The target was the PRC-barrel domain protein from Phyllobacteriaceae.

Target sequence: MLKLKHSAFLAAALASSTAFAQGAWTKLEDNVQVPAIGATVDQVEDLDVHNASGTKIGEVDDVLGTDASTPSALVVEFEQGGAYPKEEIVVPLDQFTWENNRLTLNVDAEGVSAMEIWND

Starting nanobody, numbered sequentially along the chain: QVQLVESGGGLVQAGGSLRLSCAVSGRTFSPSAMGWFRQAPGKEREFVATIGWSFGAALYADSVKGRFTISRDTAKNMVFLQMNSLKIEDTALYYCAVILVIPLGGTPRPEDVDYWGQGTQVTVSS

The two are predicted to dock like this:
């Protein structure tokens, strides 16, 4: 990626993202692809979230991007009565793995508690 | 013991088409994704395409988008790569790949692959 030519394109996208990204995310449309899973946003929004031990700890509520086509984070609603926050949390995609038809969150409840609260 | 058997490679003129097939066998098998990587002489193995096993959505390298189509038959444990509008630079050894654990924050890399086939040669002539 060449920084000058791609900066001109990125500036147009960043102007849009910068206007919202200073405290906002873009909710992605249902048909946008989440490439790593080989699934659409609609399919990912139906997924349960598990911990490393394989226990269900919550579910995906939304998929967020920094633009309209690039998935960057999941909004997770956690099970009540556990160690996880009661609020919906914006969890970066790189905190997850996909294995055996399960979405696994690889950060513990303390790490999640430091993450951004989703208030939409 | 998981085995991946590729077929469908060969010699083809530029602009032509080939269809690769990969059959997977083994005692217990539940991939998260299957796909294709390729290695040209003197180059590192590179991502070509993957397909999610449960949901069937495909991911392609930029260099093959619009020309290659990956598909799957989950009942037969097969994955296919339809390669159209072949270019000389598509010449490579093509490897079938099985991925069991997919990290979500990136593009598939060779180190993410759990099982490889032996490869099938695709040679595109001018």
């Amino acid at each position: 990626m060449l920084k000058l030519k791609h900066s001109a394109f990125l500036a147009a996208a960043l102007a849009s993202s910068t206007a919202f990204a200073q405290g906002a995310w873009t909710k992605l449309e249902d048909n946008v692809q989440v490439p790593a899973i080989g699934a659409t946003v609609d399919q990912v929004e139906d997924l349960d979230v598990h911990n490393a031990s394989g226990t269900k700890i919550g579910e995906v509520d939304d998929v967020l991007g920094t633009d309209a086509s690039t998935p960057s984070a999941l909004v997770v609603e956690f099970e009540q009565g556990g160690a996880y926050p009661k609020e919906e949390i914006v969890v970066p995609l790189d905190q997850f793995t996909w294995e055996n038809n399960r979405l696994t969150l690889n950060v513990d409840a303390e790490g999640v508690s430091a993450m951004e609260i989703w208030n939409d | 013991q998981v085995q991946l058997v590729e077929s469908g490679g060969g010699l083809v003129q530029a602009g032509g088409s080939l269809r690769l097939s990969c059959a997977v066998s083994g005692r217990t098998f539940s991939p998260s994704a299957m796909g294709w990587f390729r290695q040209a002489p003197g180059k590192e193995r590179e991502f070509v395409a993957t397909i999610g096993w449960s949901f069937g959505a495909a991911l392609y390298a930029d260099s093959v988008k619009g020309r290659f189509t990956i598909s799957r038959d989950t009942a037969k444990n097969m994955v296919f790569l339809q390669m159209n509008s072949l270019k000389i630079e598509d010449t490579a050894l093509y490897y079938c790949a099985v991925i069991l654990v997919i990290p979500l924050g990136g593009t598939p890399r060779p180190e993410d692959v759990d099982y490889w086939g032996q490869g099938t040669q695709v040679t595109v002539s001018s």

Nothing here was measured: all structures and effects on binding are computational predictions.

## Mutant 1: positions 57 and 99

With Ala57→Gln in CDR2 and Ile99→Val in CDR3, the nanobody was predicted to bind more tightly than the starting design. Ala57 had rested against the target's loop residues Gly38 and Ala39, with a backbone hydrogen bond to Gly38. Glutamine kept all this, reached Thr40 and hydrogen-bonded to Gln33, although the binder's Ser32 lost its bond to the target's Asn100 backbone.

Residue 99 made no steady contact in either form, so the longer, polar side chain at 57 seemed the likelier contributor. Both changes were kept, and this mutant became the reference.

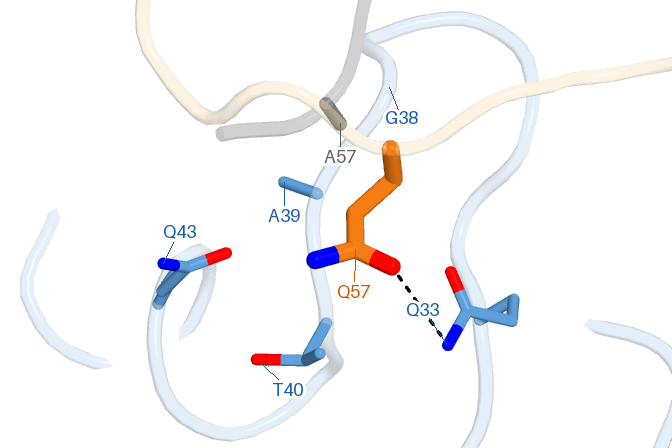
Ala57→Gln beside target Gln33, Gly38, Ala39 and Thr40, with the old side chain gray, the new one orange and target residues blue. Each close-up shows one of several predicted models, with close polar atoms joined by dashes; some don't hold up in repeat predictions, and the text doesn't count them.

## Mutant 2: positions 57, 104 and 106

Gln57→Arg, Leu104→Thr and Gly106→Asp together were a probable severe impairment, and the binder could no longer be placed reliably. In the reference, Leu104 of CDR3 nestled among the target's Ala36, Ile37, Leu93, Phe96, Thr97, Trp98 and Leu103, its backbone hydrogen-bonded to Phe96. Smaller, more polar threonine would probably fill this largely hydrophobic site poorly. The other changes added charge at the Gln33 contact and near target Ala36, so the cause remained open.

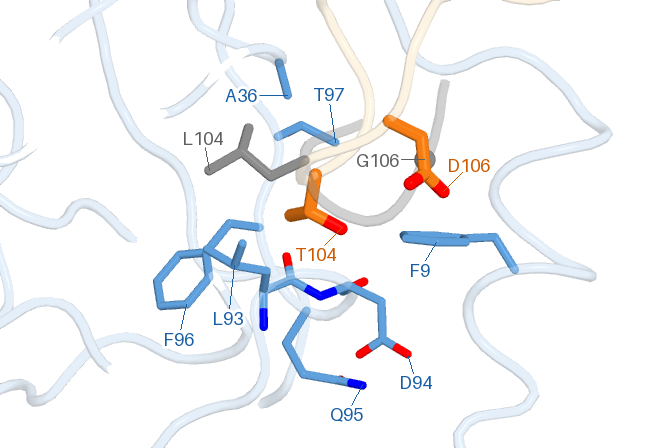
Leu104→Thr and Gly106→Asp laid onto the reference pose, near target Ala36, Leu93 and Phe96.

## Mutant 3: positions 55, 59 and 114

In the mutant carrying Phe55→Asn, Leu59→Tyr and Asp114→Ala, predicted recognition was far poorer, with no dependable docking. Phe55 of CDR2 had lain against the target's Ile37, Ala39, Gln43 and Trp98, and a small amide could hardly replace that broad nonpolar face. Leu59 had contacted target Pro35, while Asp114 had no regular partner. I suspected the lost ring most, though it was not tested alone.

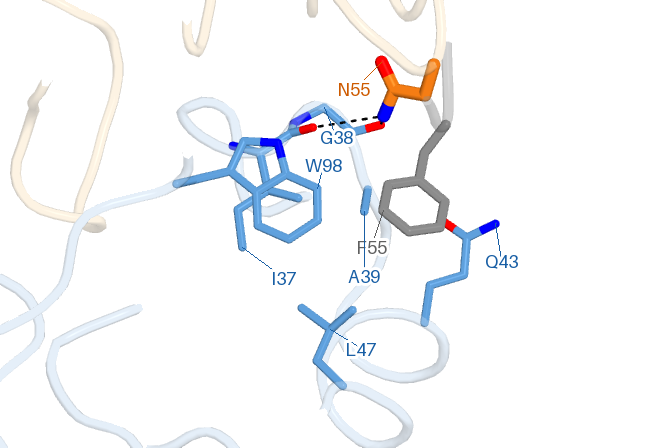
Phe55→Asn among target Ile37, Ala39, Gln43 and Trp98.

## Mutant 4: positions 56, 104 and 114

Combining Gly56→Ser, Leu104→Phe and Asp114→Leu was computed to reduce affinity sharply, leaving the binding mode uncertain. Phenylalanine preserved the hydrophobicity of 104, but a rigid ring may not fit where leucine had met target Ile37, Leu93 and Phe96. Gly56 had only grazed target Gly38, yet a side chain there could have strained the CDR2 turn. Position 114 had been away from the contacts.

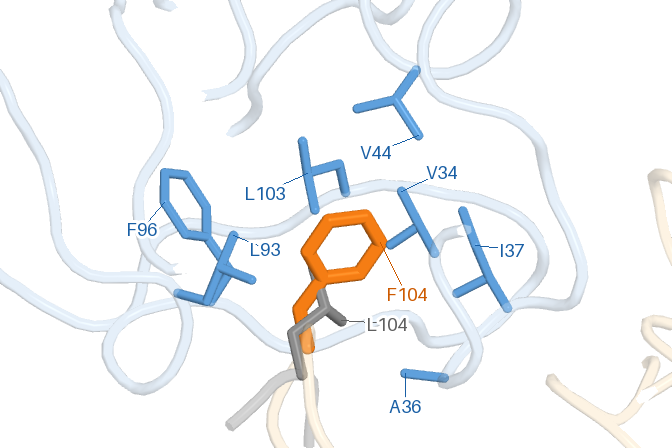
Leu104→Phe with target Ala36, Ile37, Leu93, Phe96 and Leu103.

## Mutant 5: positions 55 and 104

For Phe55→Leu with Leu104→Tyr, the computed verdict was strongly destabilizing for binding, and no convincing complex emerged. Both residues had touched target Ile37 and Trp98. Leucine offered less surface than the ring at 55, while tyrosine brought bulk and a hydroxyl to the hydrophobic site at 104. Either mismatch might have been enough.

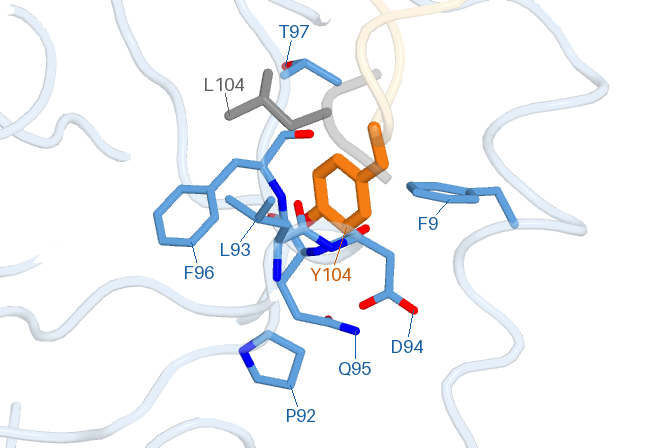
Leu104→Tyr superimposed on the reference pose, near target Leu93, Phe96 and Thr97.

## Mutant 6: positions 52, 55 and 100

With Gly52→Ser, Phe55→Leu and Leu100→Tyr, the binder was expected to hold the target far more loosely, and its position was unresolved. Gly52 had skimmed target Ile37 and Gly38, and Leu100 had brushed the target's Trp98, Glu99 and Asn100. Enlarging them could have crowded the interface edge, on top of removing the ring at 55.

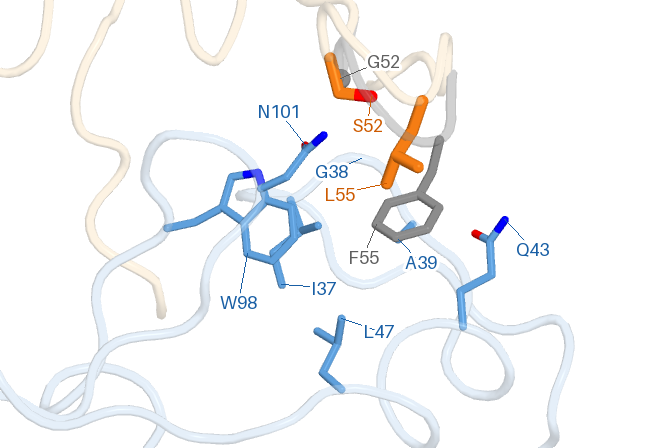
Phe55→Leu and Gly52→Ser with target Ile37, Gly38, Ala39, Gln43 and Trp98.

## Mutant 7: positions 55, 104 and 112

Phe55→Leu, Leu104→Thr and Asp112→Gln amounted to a probable major setback, without a trustworthy arrangement of the two chains. Asp112 had made no lasting target contact. The other two changes shrank the side chains on either side of target Ile37 and Trp98, so lost hydrophobic contact was the simplest reading.

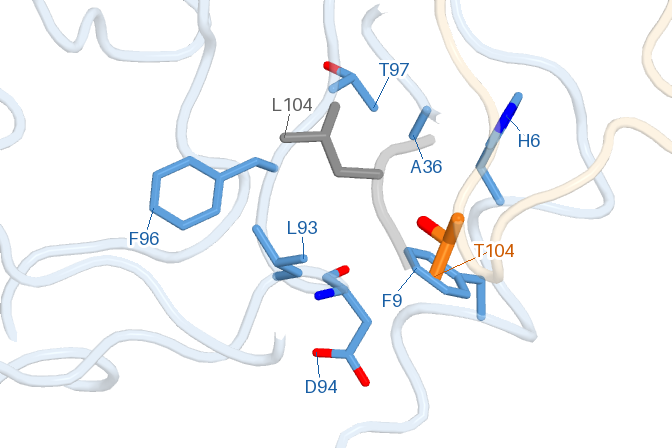
Leu104→Thr overlaid on the reference pose, near target Ala36, Leu93 and Phe96.

## Mutant 8: position 32

With Ser32→Gln alone, in CDR1, modelled recognition was much poorer and the docking became unreliable. Serine had made only glancing contact with the target's Trp98, Glu99 and Asn100, so lost contacts hardly explained so large an effect. Possibly there was too little room beside the target strand for a longer side chain.

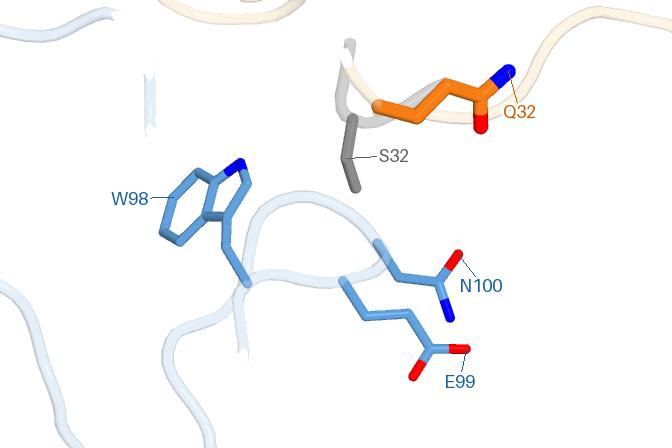
Ser32→Gln beside target Trp98, Glu99 and Asn100.

## Mutant 9: positions 57 and 107

The pair Gln57→Pro and Thr107→Glu was predicted to cut affinity heavily, and gave no credible placement. Proline lacks both a backbone NH and a polar side chain, so it could have disrupted the pairing with target Gly38 as well as the bond to Gln33. Thr107 had no steady contact, but a new negative charge near this acidic target could also have mattered.

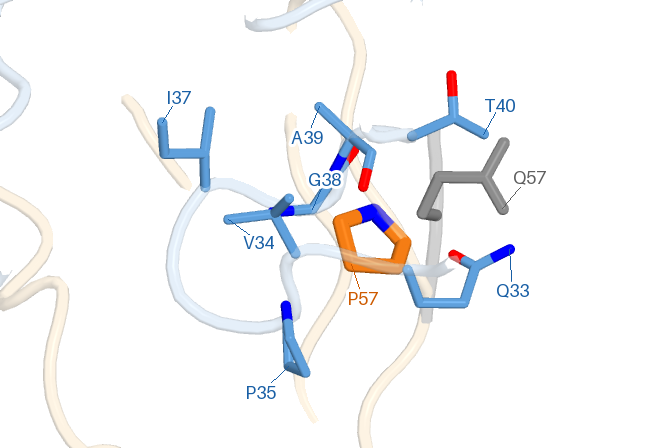
Gln57→Pro laid onto the reference pose, with target Gln33, Gly38, Ala39 and Thr40.

## Mutant 10: positions 100 and 104

Leu100→Arg with Leu104→Lys was judged, computationally, to destabilize binding greatly, and the complex was poorly defined. Leu100 had only been on the fringe, near target Glu99, and any attraction arginine offered there did not rescue the mutant. Lysine at 104 would have put a charge among target Ile37, Leu93 and Phe96, where shedding its water would probably be costly.

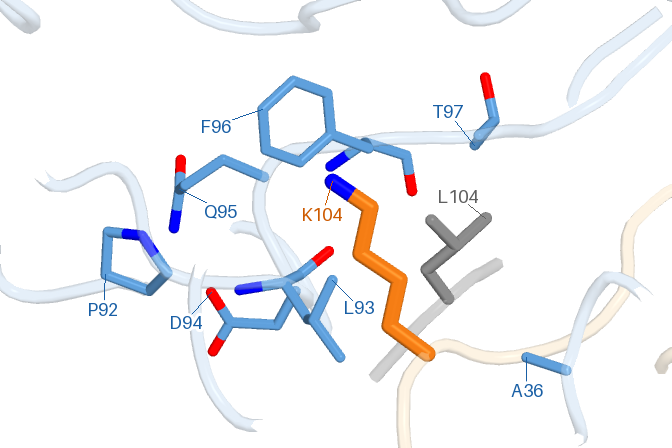
Leu104→Lys set into the reference pose, near target Ala36, Leu93 and Phe96.

## Mutant 11: positions 104 and 113

Carrying Leu104→Asn and Val113→Ala, the nanobody was predicted to bind much more weakly, with no settled orientation. Asparagine is close to leucine in shape but polar, a poor match for target Ile37, Leu93 and Phe96. Val113 had not engaged the target consistently, which pointed toward 104, although an effect on the shape of CDR3 remained possible.

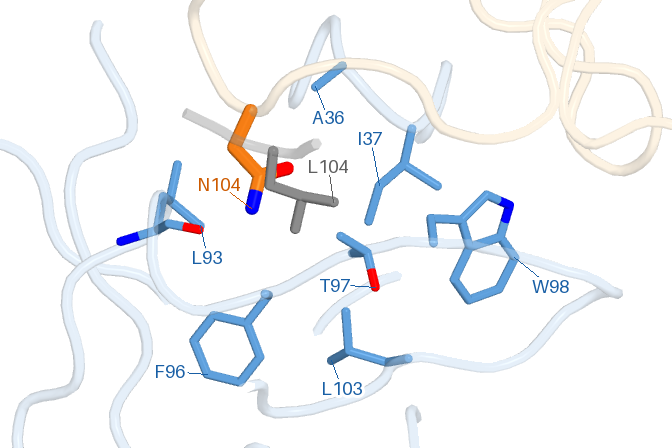
Leu104→Asn superimposed on the reference pose, among target Ile37, Leu93, Phe96 and Leu103.

## Mutant 12: position 108

Pro108→Val in CDR3 was a probable improvement. Proline had made no stable contact, and valine only just reached target Ala36. Elsewhere, the binder's Ile102 gained contact with target Ile37, while Phe55 lost Ile37 and Leu104 lost Ala36.

So light a new touch seemed insufficient to explain the gain; removing proline's backbone constraint may have let CDR3 settle differently. This mutant became the reference.

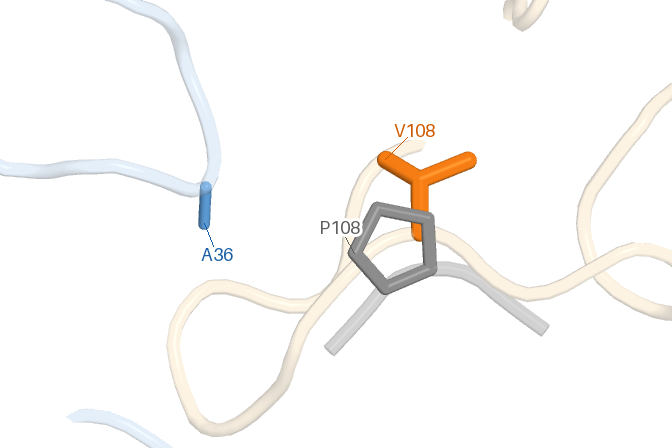
Pro108→Val next to target Ala36.

## Mutant 13: positions 32 and 55

In the Ser32→Asn, Phe55→Leu mutant, computed recognition was far poorer than in the new reference, and the binding geometry was uncertain. Asparagine enlarged the residue lying lightly against target Trp98 to Asn100, as glutamine had. Leucine removed the ring that still met target Ala39, Gln43 and Trp98. Both were plausible causes.

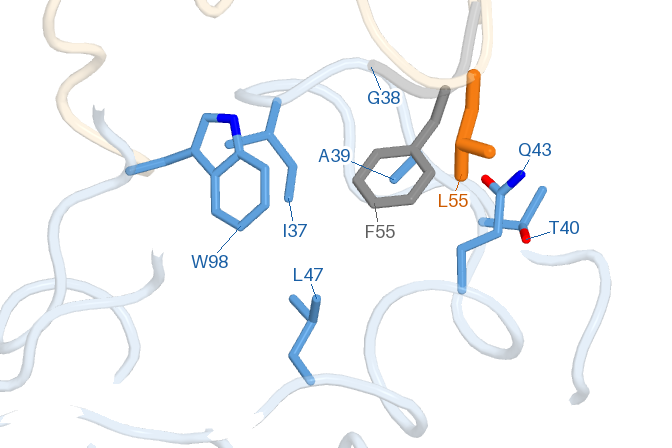
Phe55→Leu overlaid on the reference pose, with target Ala39, Gln43 and Trp98.

## Mutant 14: positions 55, 104 and 105

Phe55→Ser, Leu104→Val and Gly105→Trp together were expected to lower affinity steeply, and yielded no reliable complex. Serine gave up nearly all the nonpolar surface at 55, and valine, though hydrophobic, had less reach toward target Leu93 and Phe96. Gly105 had passed close to target Leu93 and Asp94, where an indole might have clashed or distorted the loop.

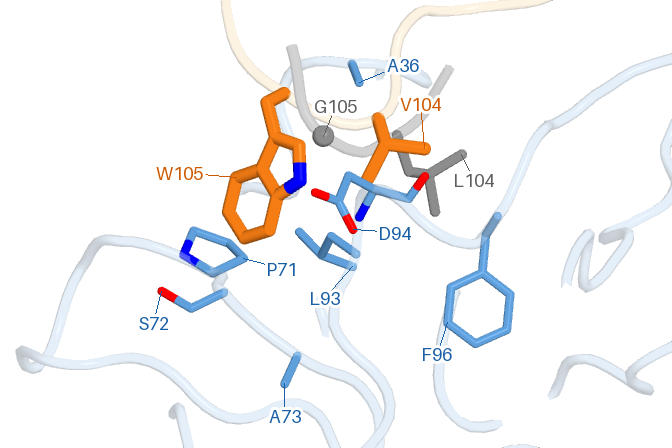
Leu104→Val and Gly105→Trp laid onto the reference pose, near target Leu93, Asp94 and Phe96.

## Mutant 15: positions 59, 102 and 110

For Leu59→Phe, Ile102→Leu and Pro110→Glu, the predicted verdict was stabilizing for binding. Phe59 retained the contact with target Pro35, a good partner for an aromatic face. Leu102 kept isoleucine's contacts with target Ala36, Ile37 and Trp98, including the backbone bond to Trp98. Residue 110 made no steady contact before or after.

The differences appeared nearby. The binder's Ala58 backbone gained a hydrogen bond to target Gln33, Gly106 formed a backbone bond with Ala36, and Val108 settled against Ala36, while Leu104 lost Thr97 and Trp98. The loops seemed to have reseated, though no single change could be credited. All three were kept.

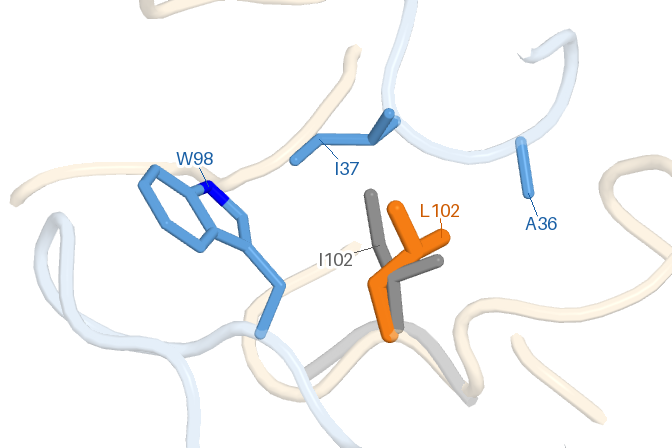
Ile102→Leu with target Ala36, Ile37 and Trp98.

## What the target wants

Mutant 15 was the best design overall, carrying Ala57→Gln, Leu59→Phe, Ile99→Val, Ile102→Leu, Pro108→Val and Pro110→Glu. It was predicted to bind far better than the start, although its modelled interface was only moderately certain.

Final sequence: QVQLVESGGGLVQAGGSLRLSCAVSGRTFSPSAMGWFRQAPGKEREFVATIGWSFGQAFYADSVKGRFTISRDTAKNMVFLQMNSLKIEDTALYYCAVVLVLPLGGTVREEDVDYWGQGTQVTVSS

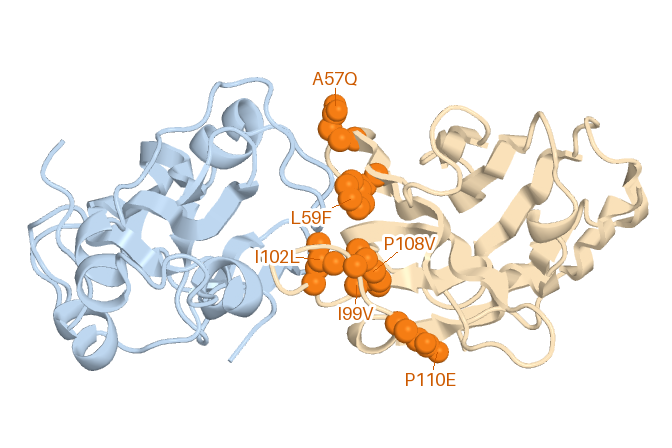
The final complex, with the target pale blue, the binder pale orange and side chains that differ from the start as orange spheres.

The predictions favored a binder that gripped both the target's Gln33–Thr40 loop and its Phe96–Glu99 strand. Backbone hydrogen bonds joined binder residues 102 and 104 to Trp98 and Phe96 on the strand, and 57 and 106 to Gly38 and Ala36 on the loop. Binder Val101 lay against Thr97 and Glu99, and Ser54 hydrogen-bonded to target Asn101.

The preferred side chains were leucine at 104, in the hydrophobic site formed by target Ile37, Leu93, Phe96 and Leu103, and phenylalanine at 55, against Ala39, Gln43 and Trp98. The models also favored a branched aliphatic residue at 102, a hydrophobic one at 59 over target Pro35, glutamine at 57 and valine in place of proline at 108. At 32 they favored a small serine, which ended up bonded to the target's Trp98 backbone.

They argued against larger side chains at 32, proline or arginine at 57, and any of the replacements tried for Phe55 or Leu104. Mutants that enlarged the binder's interface glycines also fared badly. Of these warnings, only Ser32→Gln was tested alone; the rest were inferred from combined changes.